Student: What surface does the binder cover on this target, the DeoR C terminal sensor domain-containing protein from Flavobacteriaceae?

Tutor: It covers a largely hydrophobic patch formed by a helix and several strands, bordered by loops with polar and charged groups. Every structure and every effect on binding discussed here is predicted by computation, not measured.

Student: The target sequence is: MSLLHDDQVIIMSGGSTNLVFAKLIPSDLKATIYTYSLPIAMQLSQHPNIDLIFIGGKMQKNAMVTIGMDVIQVVSKIKADICFIGASSINIKQGLTEVGYEVSMVKKAMIEASDKVVSMFSSNKLNTKMPHVVCDLNQLDTIVTNLEPEDIRLEEYRKSGVFIL

The starting design, a 64-residue minibinder, is: MLFDFKNEEDLEAAIFAVKFPGLFEILKYEKLSGKEREKFREKYQKIADKQAKELRRLFREQNQ

The two are predicted to dock like this:
């Protein structure tokens, strides 16, 4: 019997860090995964036990993700146990922020649909800012970075109460 | 697994790759009591940090 909950409903955004995560999902995990990212969907289509749902819509080609109301309407009806959301930027004051308005709206819907929010990103996203706020830091359960836990750049994030891996 | 690093992006991907198995374990046990949940988080955080430190050491040695 798998120790992961086989009934989990998961939403994944795009991004290179999420792609590494997708490649490493245990082959015996039985979960339902929704994604609007073409690279993530292609990776997960090879997984033997995931029930994969690709959310179609207008493609934003530079990010290879679907966007727009078609995507938002599907996402907003999901009751997800967890989402894995990439970041364009993260900072203490504004939380997660995003370059594009339409991508930010999909990510907002993703967060609202999910019980737990995990964000995974490279350190170059820390203490930067983009025009469109996605969520506050207090909406994040966990962040995963490539930094050592004692890195000074994480000090204020540790104080915010988010779990840092 | 042998790690052959040519640039910072290879190191970054490797660091995430050593952290994600621990993340899967942490997520399995998120329904435990708060104290036991925190014990699992701490355990796997320490393992990931140790492995990431080793990867950074290897990267520095290969690129000198």
């Amino acid at each position: 019997m798998s120790l992961l909950h086989d009934d989990q409903v998961i939403i994944m955004s795009g991004g290179s860090t999420n792609l590494v995560f997708a490649k490493l999902i245990p082959s015996d995990l039985k979960a339902t995964i929704y994604t609007y990212s073409l690279p993530i969907a292609m990776q997960l289509s090879q997984h033997p036990n995931i029930d994969l749902i690709f959310i179609g819509g207008k493609m934003q080609k530079n990010a290879m993700v679907t966007i727009g109301m078609d995507v938002i309407q599907v996402v907003s009806k999901i009751k997800a146990d967890i989402c894995f959301i990439g970041a364009s930027s993260i900072n203490i004051k504004q939380g997660l922020t995003e370059v594009g308005y339409e991508v930010s709206m999909v990510k907002k819907a993703m967060i609202e649909a999910s019980d737990k929010v995990v964000s995974m990103f490279s350190s170059n996203k820390l203490n930067t800012k983009m025009p469109h706020v996605v969520c506050d830091l207090n909406q994040l359960d966990t962040i995963v970075t490539n930094l050592e836990p004692e890195d000074i750049r994480l000090e204020e994030y540790r104080k915010s109460g988010v779990f840092i891996l | 697994m042998l790690f052959d690093f040519k640039n910072e992006e290879d190191l970054e991907a490797a660091i995430f790759a050593v952290k994600f198995p621990g993340l899967f374990e942490i997520l399995k046990y998120e329904k435990l009591s708060g104290k036991e949940r925190e014990k699992f988080r701490e355990k796997y955080q320490k393992i990931a940090d140790k492995q990431a430190k080793e990867l950074r050491r290897l990267f520095r040695e290969q690129n000198q």

How do they fit together?

Tutor: The binder's first helix lays Phe16, Phe20, Leu23, Phe24, Ile26 and Leu27 across the patch, while its Lys19 hydrogen bonds to the target backbone. The second helix runs past the target's Asp141, Glu148 and C-terminal strand.

Student: The first candidate is E30D. The binder's Glu30, in the first helix, rests against target Lys116 and forms a salt bridge with it, close to the like-charged target Asp141. What happens?

Tutor: The modelled interaction gets stronger, so this becomes the working design. Asp30 keeps the salt bridge and remains near Asp141, but no longer packs against the lysine. Those contacts don't explain the gain.

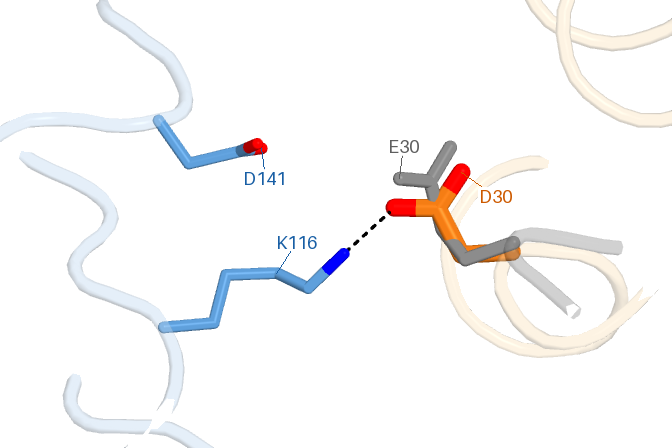
E30D beside target Lys116 and Asp141, with the old side chain gray, the new one orange and target residues blue. Only one of the repeated predictions is pictured each time, with dashes for its possible hydrogen bonds; some don't hold up in repeat predictions, and the text doesn't count them.

Student: What about F16V/K31R? Phe16 lies against target Thr17, Phe121, Ser122, Val144, Thr145 and Asn146, while Lys31, in a loop, grazes target Gln8.

Tutor: That candidate is far inferior by the score. Val16 reaches target Met120 but loses Phe121 and Ser122, and Arg31 has no lasting contact. Binder Leu23, Gln45 and Arg56 also lose contacts. A short, branched side chain may fit poorly where the ring lay, though the two substitutions aren't separated.

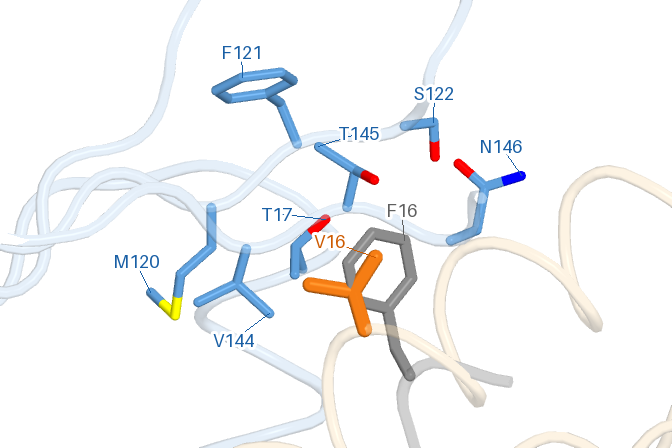
F16V with target Thr17, Met120, Phe121, Ser122 and Val144 to Asn146.

Student: In E12M/D30Y, the first helix gives up Glu12, which touches target Ser122 and Asn146, and Asp30, the partner of target Lys116. How does it fare?

Tutor: The modelled interaction gets much weaker. The binder can't be placed reliably, so there are no new contacts to read. Removing two carboxylates from polar surroundings could be costly, but either change might be responsible.

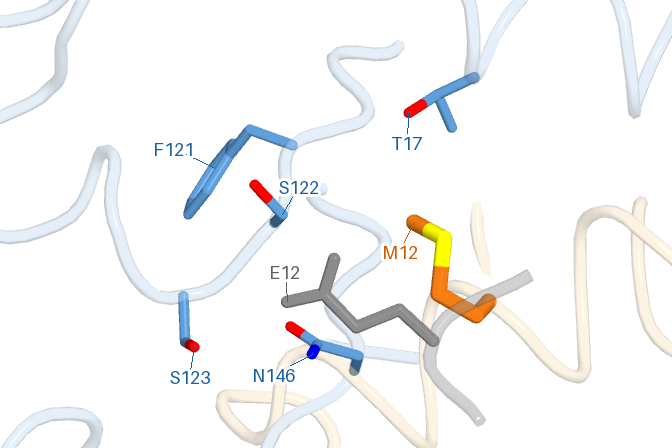
E12M overlaid on the earlier design's pose, near target Ser122 and Asn146.

Student: And F16H alone, changing the ring that sits between target Thr17, Phe121 and Val144?

Tutor: By the score it falls far below the working design, and its position on the target is uncertain. Histidine is aromatic but smaller and more polar than phenylalanine, and its nitrogens may lack partners in this pocket.

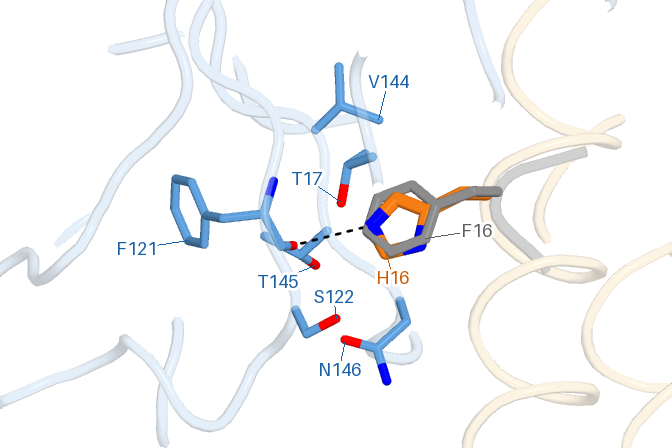
F16H among target Thr17, Phe121, Ser122 and Val144 to Asn146.

Student: D49T/K53R alters the second helix, where Asp49 touches target Pro149 and Lys53 has no regular partner. What is the result?

Tutor: A stronger modelled interaction, and both substitutions join the working design. Thr49 touches target Glu148 as well as Pro149, and Arg53 lies against Glu148 in a salt bridge. Binder Lys19 gains a backbone hydrogen bond to target Leu147, while binder Arg56 loses one. Removing a negative charge near Glu148 and supplying a positive partner plausibly helps, although neither substitution can take the credit alone.

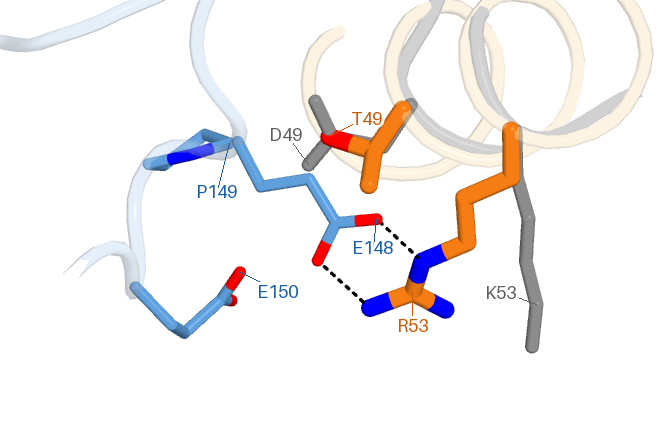
D49T/K53R beside target Glu148, Pro149 and Glu150.

Student: Next is F20W/R56M. Phe20 nestles among target Thr17, Val20, Phe21, Leu24 and Met120, and Arg56, in the second helix, hydrogen bonds to the backbone of target Asn146.

Tutor: This pair is greatly inferior by the score, with no dependable binding arrangement. Tryptophan may be too bulky for that hydrophobic hollow, and methionine can't donate arginine's hydrogen bond. Either or both could matter.

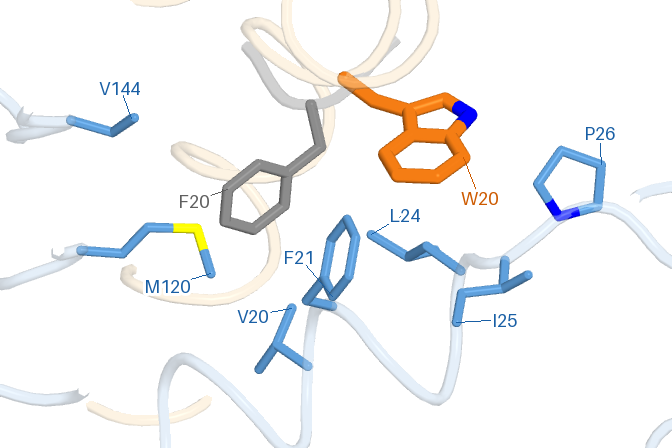
F20W with nearby target residues, including Val20, Phe21, Leu24 and Met120.

Student: What does R53Q do, given the salt bridge between Arg53 and target Glu148?

Tutor: It leaves the modelled interaction about the same, and Arg53 stays. Gln53 still lies against Glu148 and now hydrogen bonds to it. This suggests that a neutral polar partner serves about as well as a charged one.

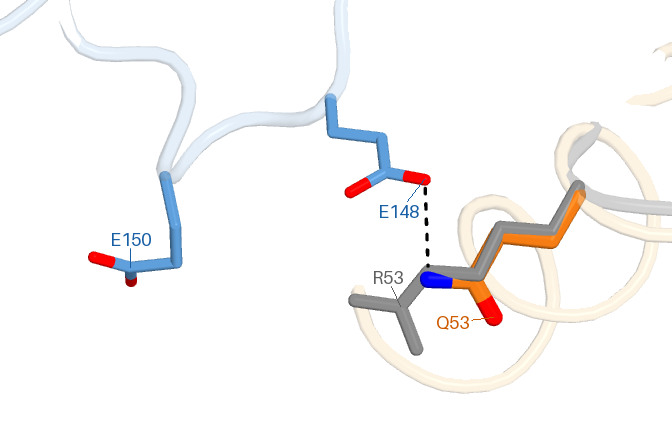
R53Q beside target Glu148 and Glu150.

Student: How about A17S/F20D? Ala17, in the first helix, only brushes target Val20 and Leu24, whereas Phe20 sits against both and their neighbors.

Tutor: The modelled interaction weakens sharply, and no trustworthy placement emerges. I suspect the cost of putting a charged aspartate into a hydrophobic hollow, but this candidate alone can't exclude the serine.

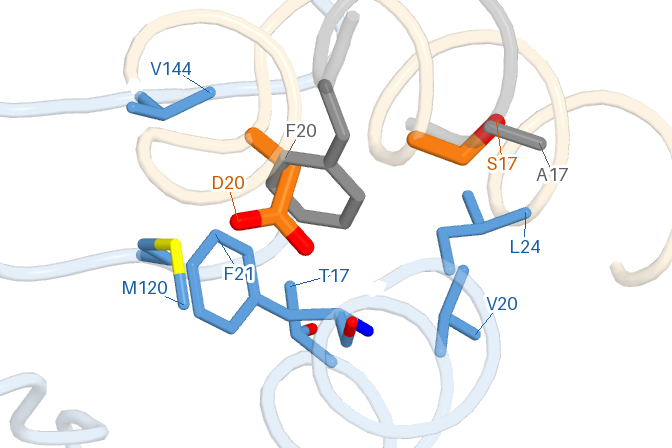
A17S/F20D overlaid on the earlier design's pose, near target Val20, Phe21, Leu24 and Met120.

Student: E25Y replaces a first-helix glutamate that has no consistent contact with the target. How does it compare?

Tutor: It is inferior by the score. Tyr25 finds no consistent contact either. Elsewhere some contacts appear, but binder Phe16 loses target Ser122 and binder Phe24 loses target Leu24. The helix may settle differently, though the cause is unclear.

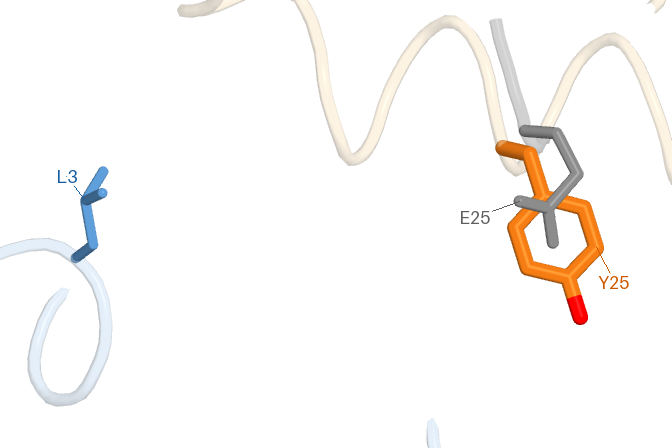
E25Y with target Leu3.

Student: And Y44L, in the second helix, where Tyr44 only skims target Leu165?

Tutor: The modelled interaction gets weaker, so Tyr44 remains. Leu44 skims the same residue, but binder Ile26 loses target Phe163 and Leu165, even as some contacts form elsewhere. Perhaps the larger tyrosine supports the binder's helices in a way that positions Ile26.

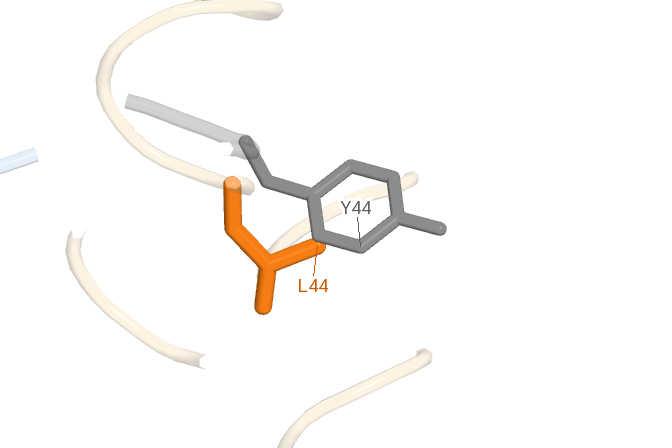
Y44L, with no target residue close enough to draw.

Student: R37K is also in the second helix. Arg37 forms a salt bridge with target Asp141 while sitting near the like-charged target Lys116.

Tutor: The two designs are about level by the score, and Arg37 is kept. Lys37 stays near Lys116 and loses the salt bridge, which suggests that this bridge contributes little.

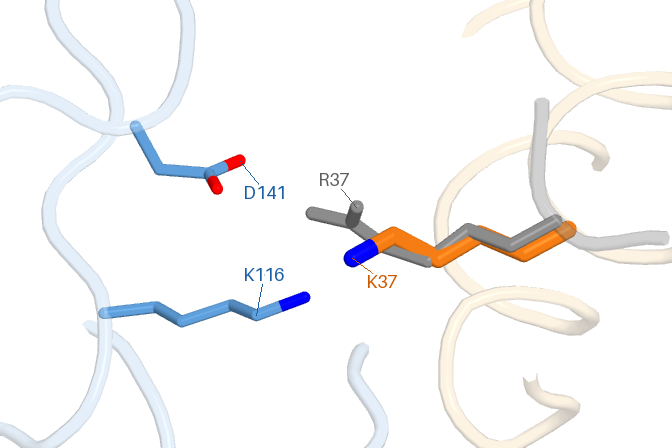
R37K beside target Lys116 and Asp141.

Student: F16Y adds a hydroxyl to the ring that contacts target Phe121, Ser122 and the rest of that pocket. What follows?

Tutor: A weaker modelled interaction. Tyr16 keeps target Thr17, Val144, Thr145 and Asn146 and hydrogen bonds to the backbone of Phe121 and Asn146, but stops packing against Phe121 and Ser122. The new bonds apparently don't repay the altered fit or the cost of taking a hydroxyl out of water.

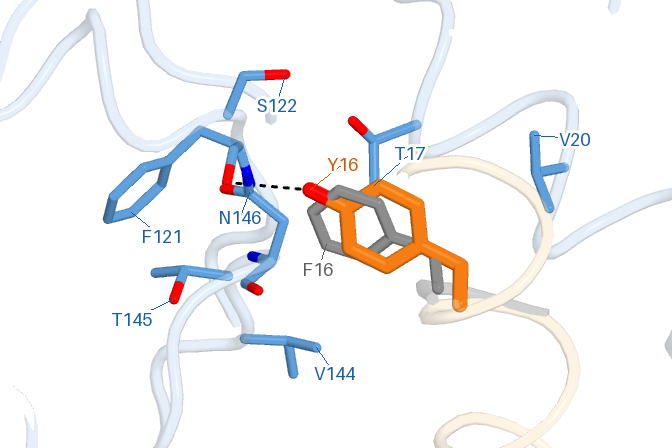
F16Y amid target residues including Thr17, Phe121, Ser122 and Asn146.

Student: What about A17V, enlarging the alanine at the fringe of target Val20 and Leu24?

Tutor: The score is essentially unchanged, and the working design keeps Ala17. Val17 does settle against Leu24, but this extra hydrophobic contact seems to add little.

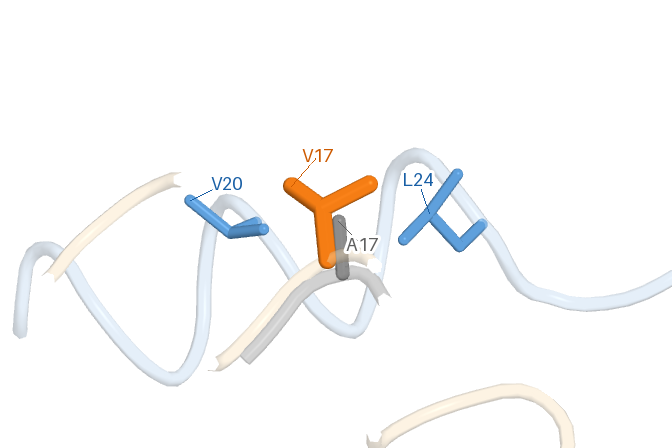
A17V beside target Val20 and Leu24.

Student: P21E changes a proline within the first helix that makes no sustained target contact. How does that go?

Tutor: It is superior by the score and enters the working design. Glu21 makes no sustained contact either. However, binder Lys19 and Phe20 now reach target Val144, and binder Glu12 shifts its hydrogen bond from target Asn146 to Ser122, while binder Leu23 and Thr49 lose some packing. Proline lacks the backbone hydrogen that a regular helix uses, so replacing it may let this helix seat better.

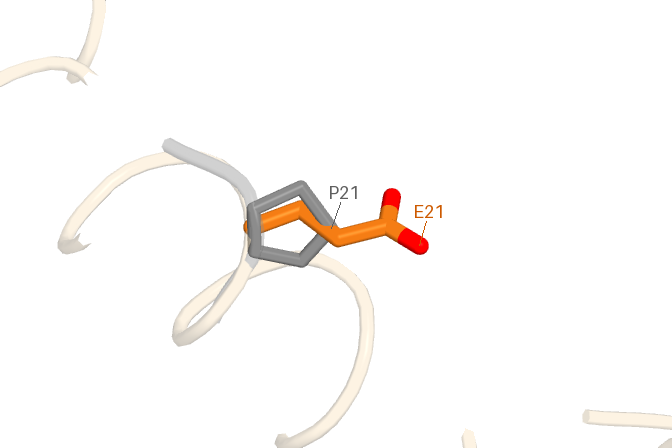
P21E, with no target residue near enough to show.

Student: F16G removes the side chain that spans target Thr17, Phe121, Ser122 and Val144 to Asn146. What is predicted?

Tutor: The modelled interaction gets weaker, and Phe16 stays. Gly16 has no stable contact, presumably leaving the pocket empty. Yet the setback is smaller than with histidine or the valine pair, so lost volume can't be the whole explanation. An ill-suited side chain may cost more than none, although those candidates come from an earlier working design.

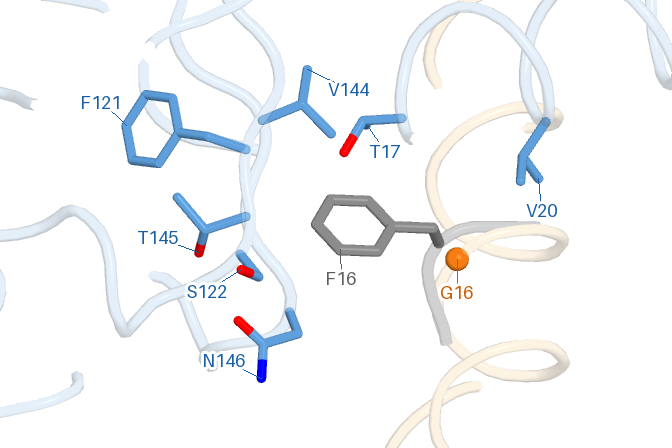
F16G with target residues including Thr17, Phe121, Val144 and Asn146.

Student: And L2K, in the binder's opening loop, where Leu2 has no persistent contact with the target?

Tutor: The modelled interaction holds about steady, and the substitution isn't adopted. Lys2 doesn't engage the target either, which probably explains the indifference.

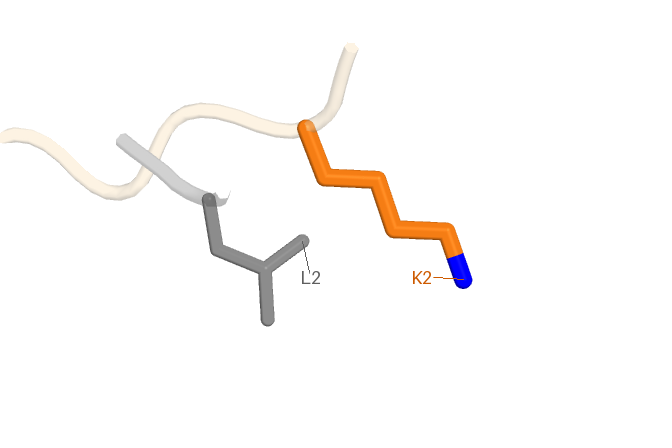
L2K, with no target residue within drawing range.

Student: What does A17S do by itself, at the alanine lightly touching target Val20 and Leu24?

Tutor: It roughly ties with the working design, which stays as it is. Ser17 touches the same residues just as lightly. That points to the aspartate as the likely problem in A17S/F20D.

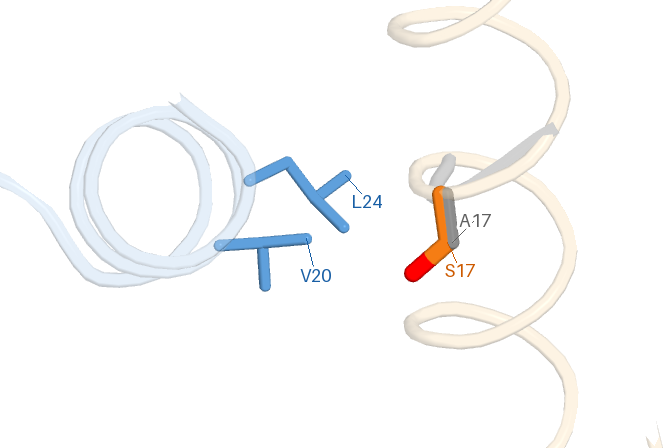
A17S beside target Val20 and Leu24.

Student: E9D/A17S combines that change beside target Val20 and Leu24 with shortening Glu9, a first-helix residue without a regular target partner.

Tutor: The score shows no real difference, so neither is carried forward. Asp9 finds no partner, and Ser17 remains a glancing contact. As with A17S alone, binder Glu12 stops packing against target Asn146, seemingly at little cost.

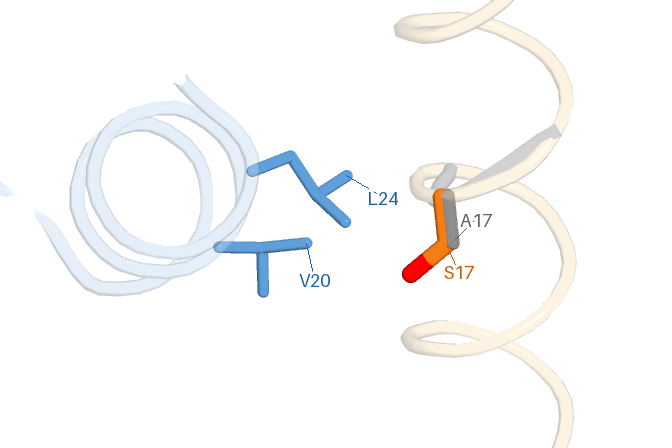
The A17S substitution of E9D/A17S, with target Val20 and Leu24.

Student: Which design is best overall?

Tutor: The one carrying P21E/E30D/D49T/K53R. It is far superior to the start by the score, and its interface is predicted with confidence.

Its sequence is: MLFDFKNEEDLEAAIFAVKFEGLFEILKYDKLSGKEREKFREKYQKIATKQARELRRLFREQNQ

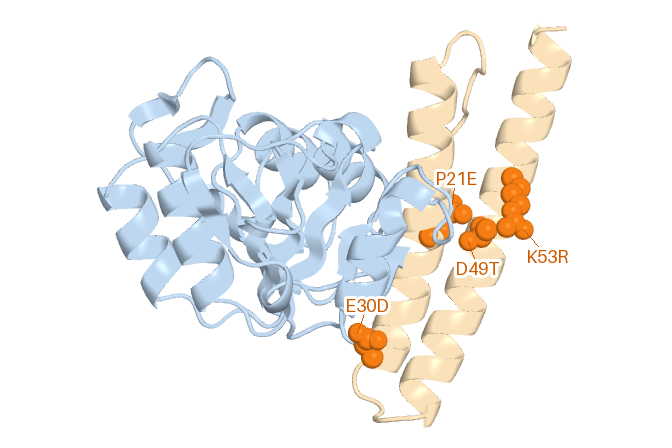
The whole final complex, with the target pale blue, the binder pale orange and side chains that differ from the start as orange spheres.

Student: So what does this target want from a binder?

Tutor: The predictions favor a helix with two phenylalanines, Phe16 against target Phe121 and Val144 to Asn146, and Phe20 against target Val20, Phe21, Leu24 and Met120. Binder Leu23, Phe24, Ile26 and Leu27 extend the hydrophobic face, Lys19 and Gln45 hydrogen bond to the target backbone, and Arg41 pairs with target Asp141, though no candidate tests these.

Around the rim, they favor aspartate at binder position 30 beside target Lys116, and threonine at 49 together with arginine or glutamine at 53 beside target Glu148. Within the binder, they prefer glutamate to proline at 21, while positions 2, 9, 17 and 37 tolerate the changes tried.

They argue against shrinking Phe16 or making it more polar, and probably against charge or extra bulk at binder position 20, where the evidence comes from paired substitutions. They also disfavor E25Y and Y44L, so even a binder residue with little or no target contact isn't necessarily free to change.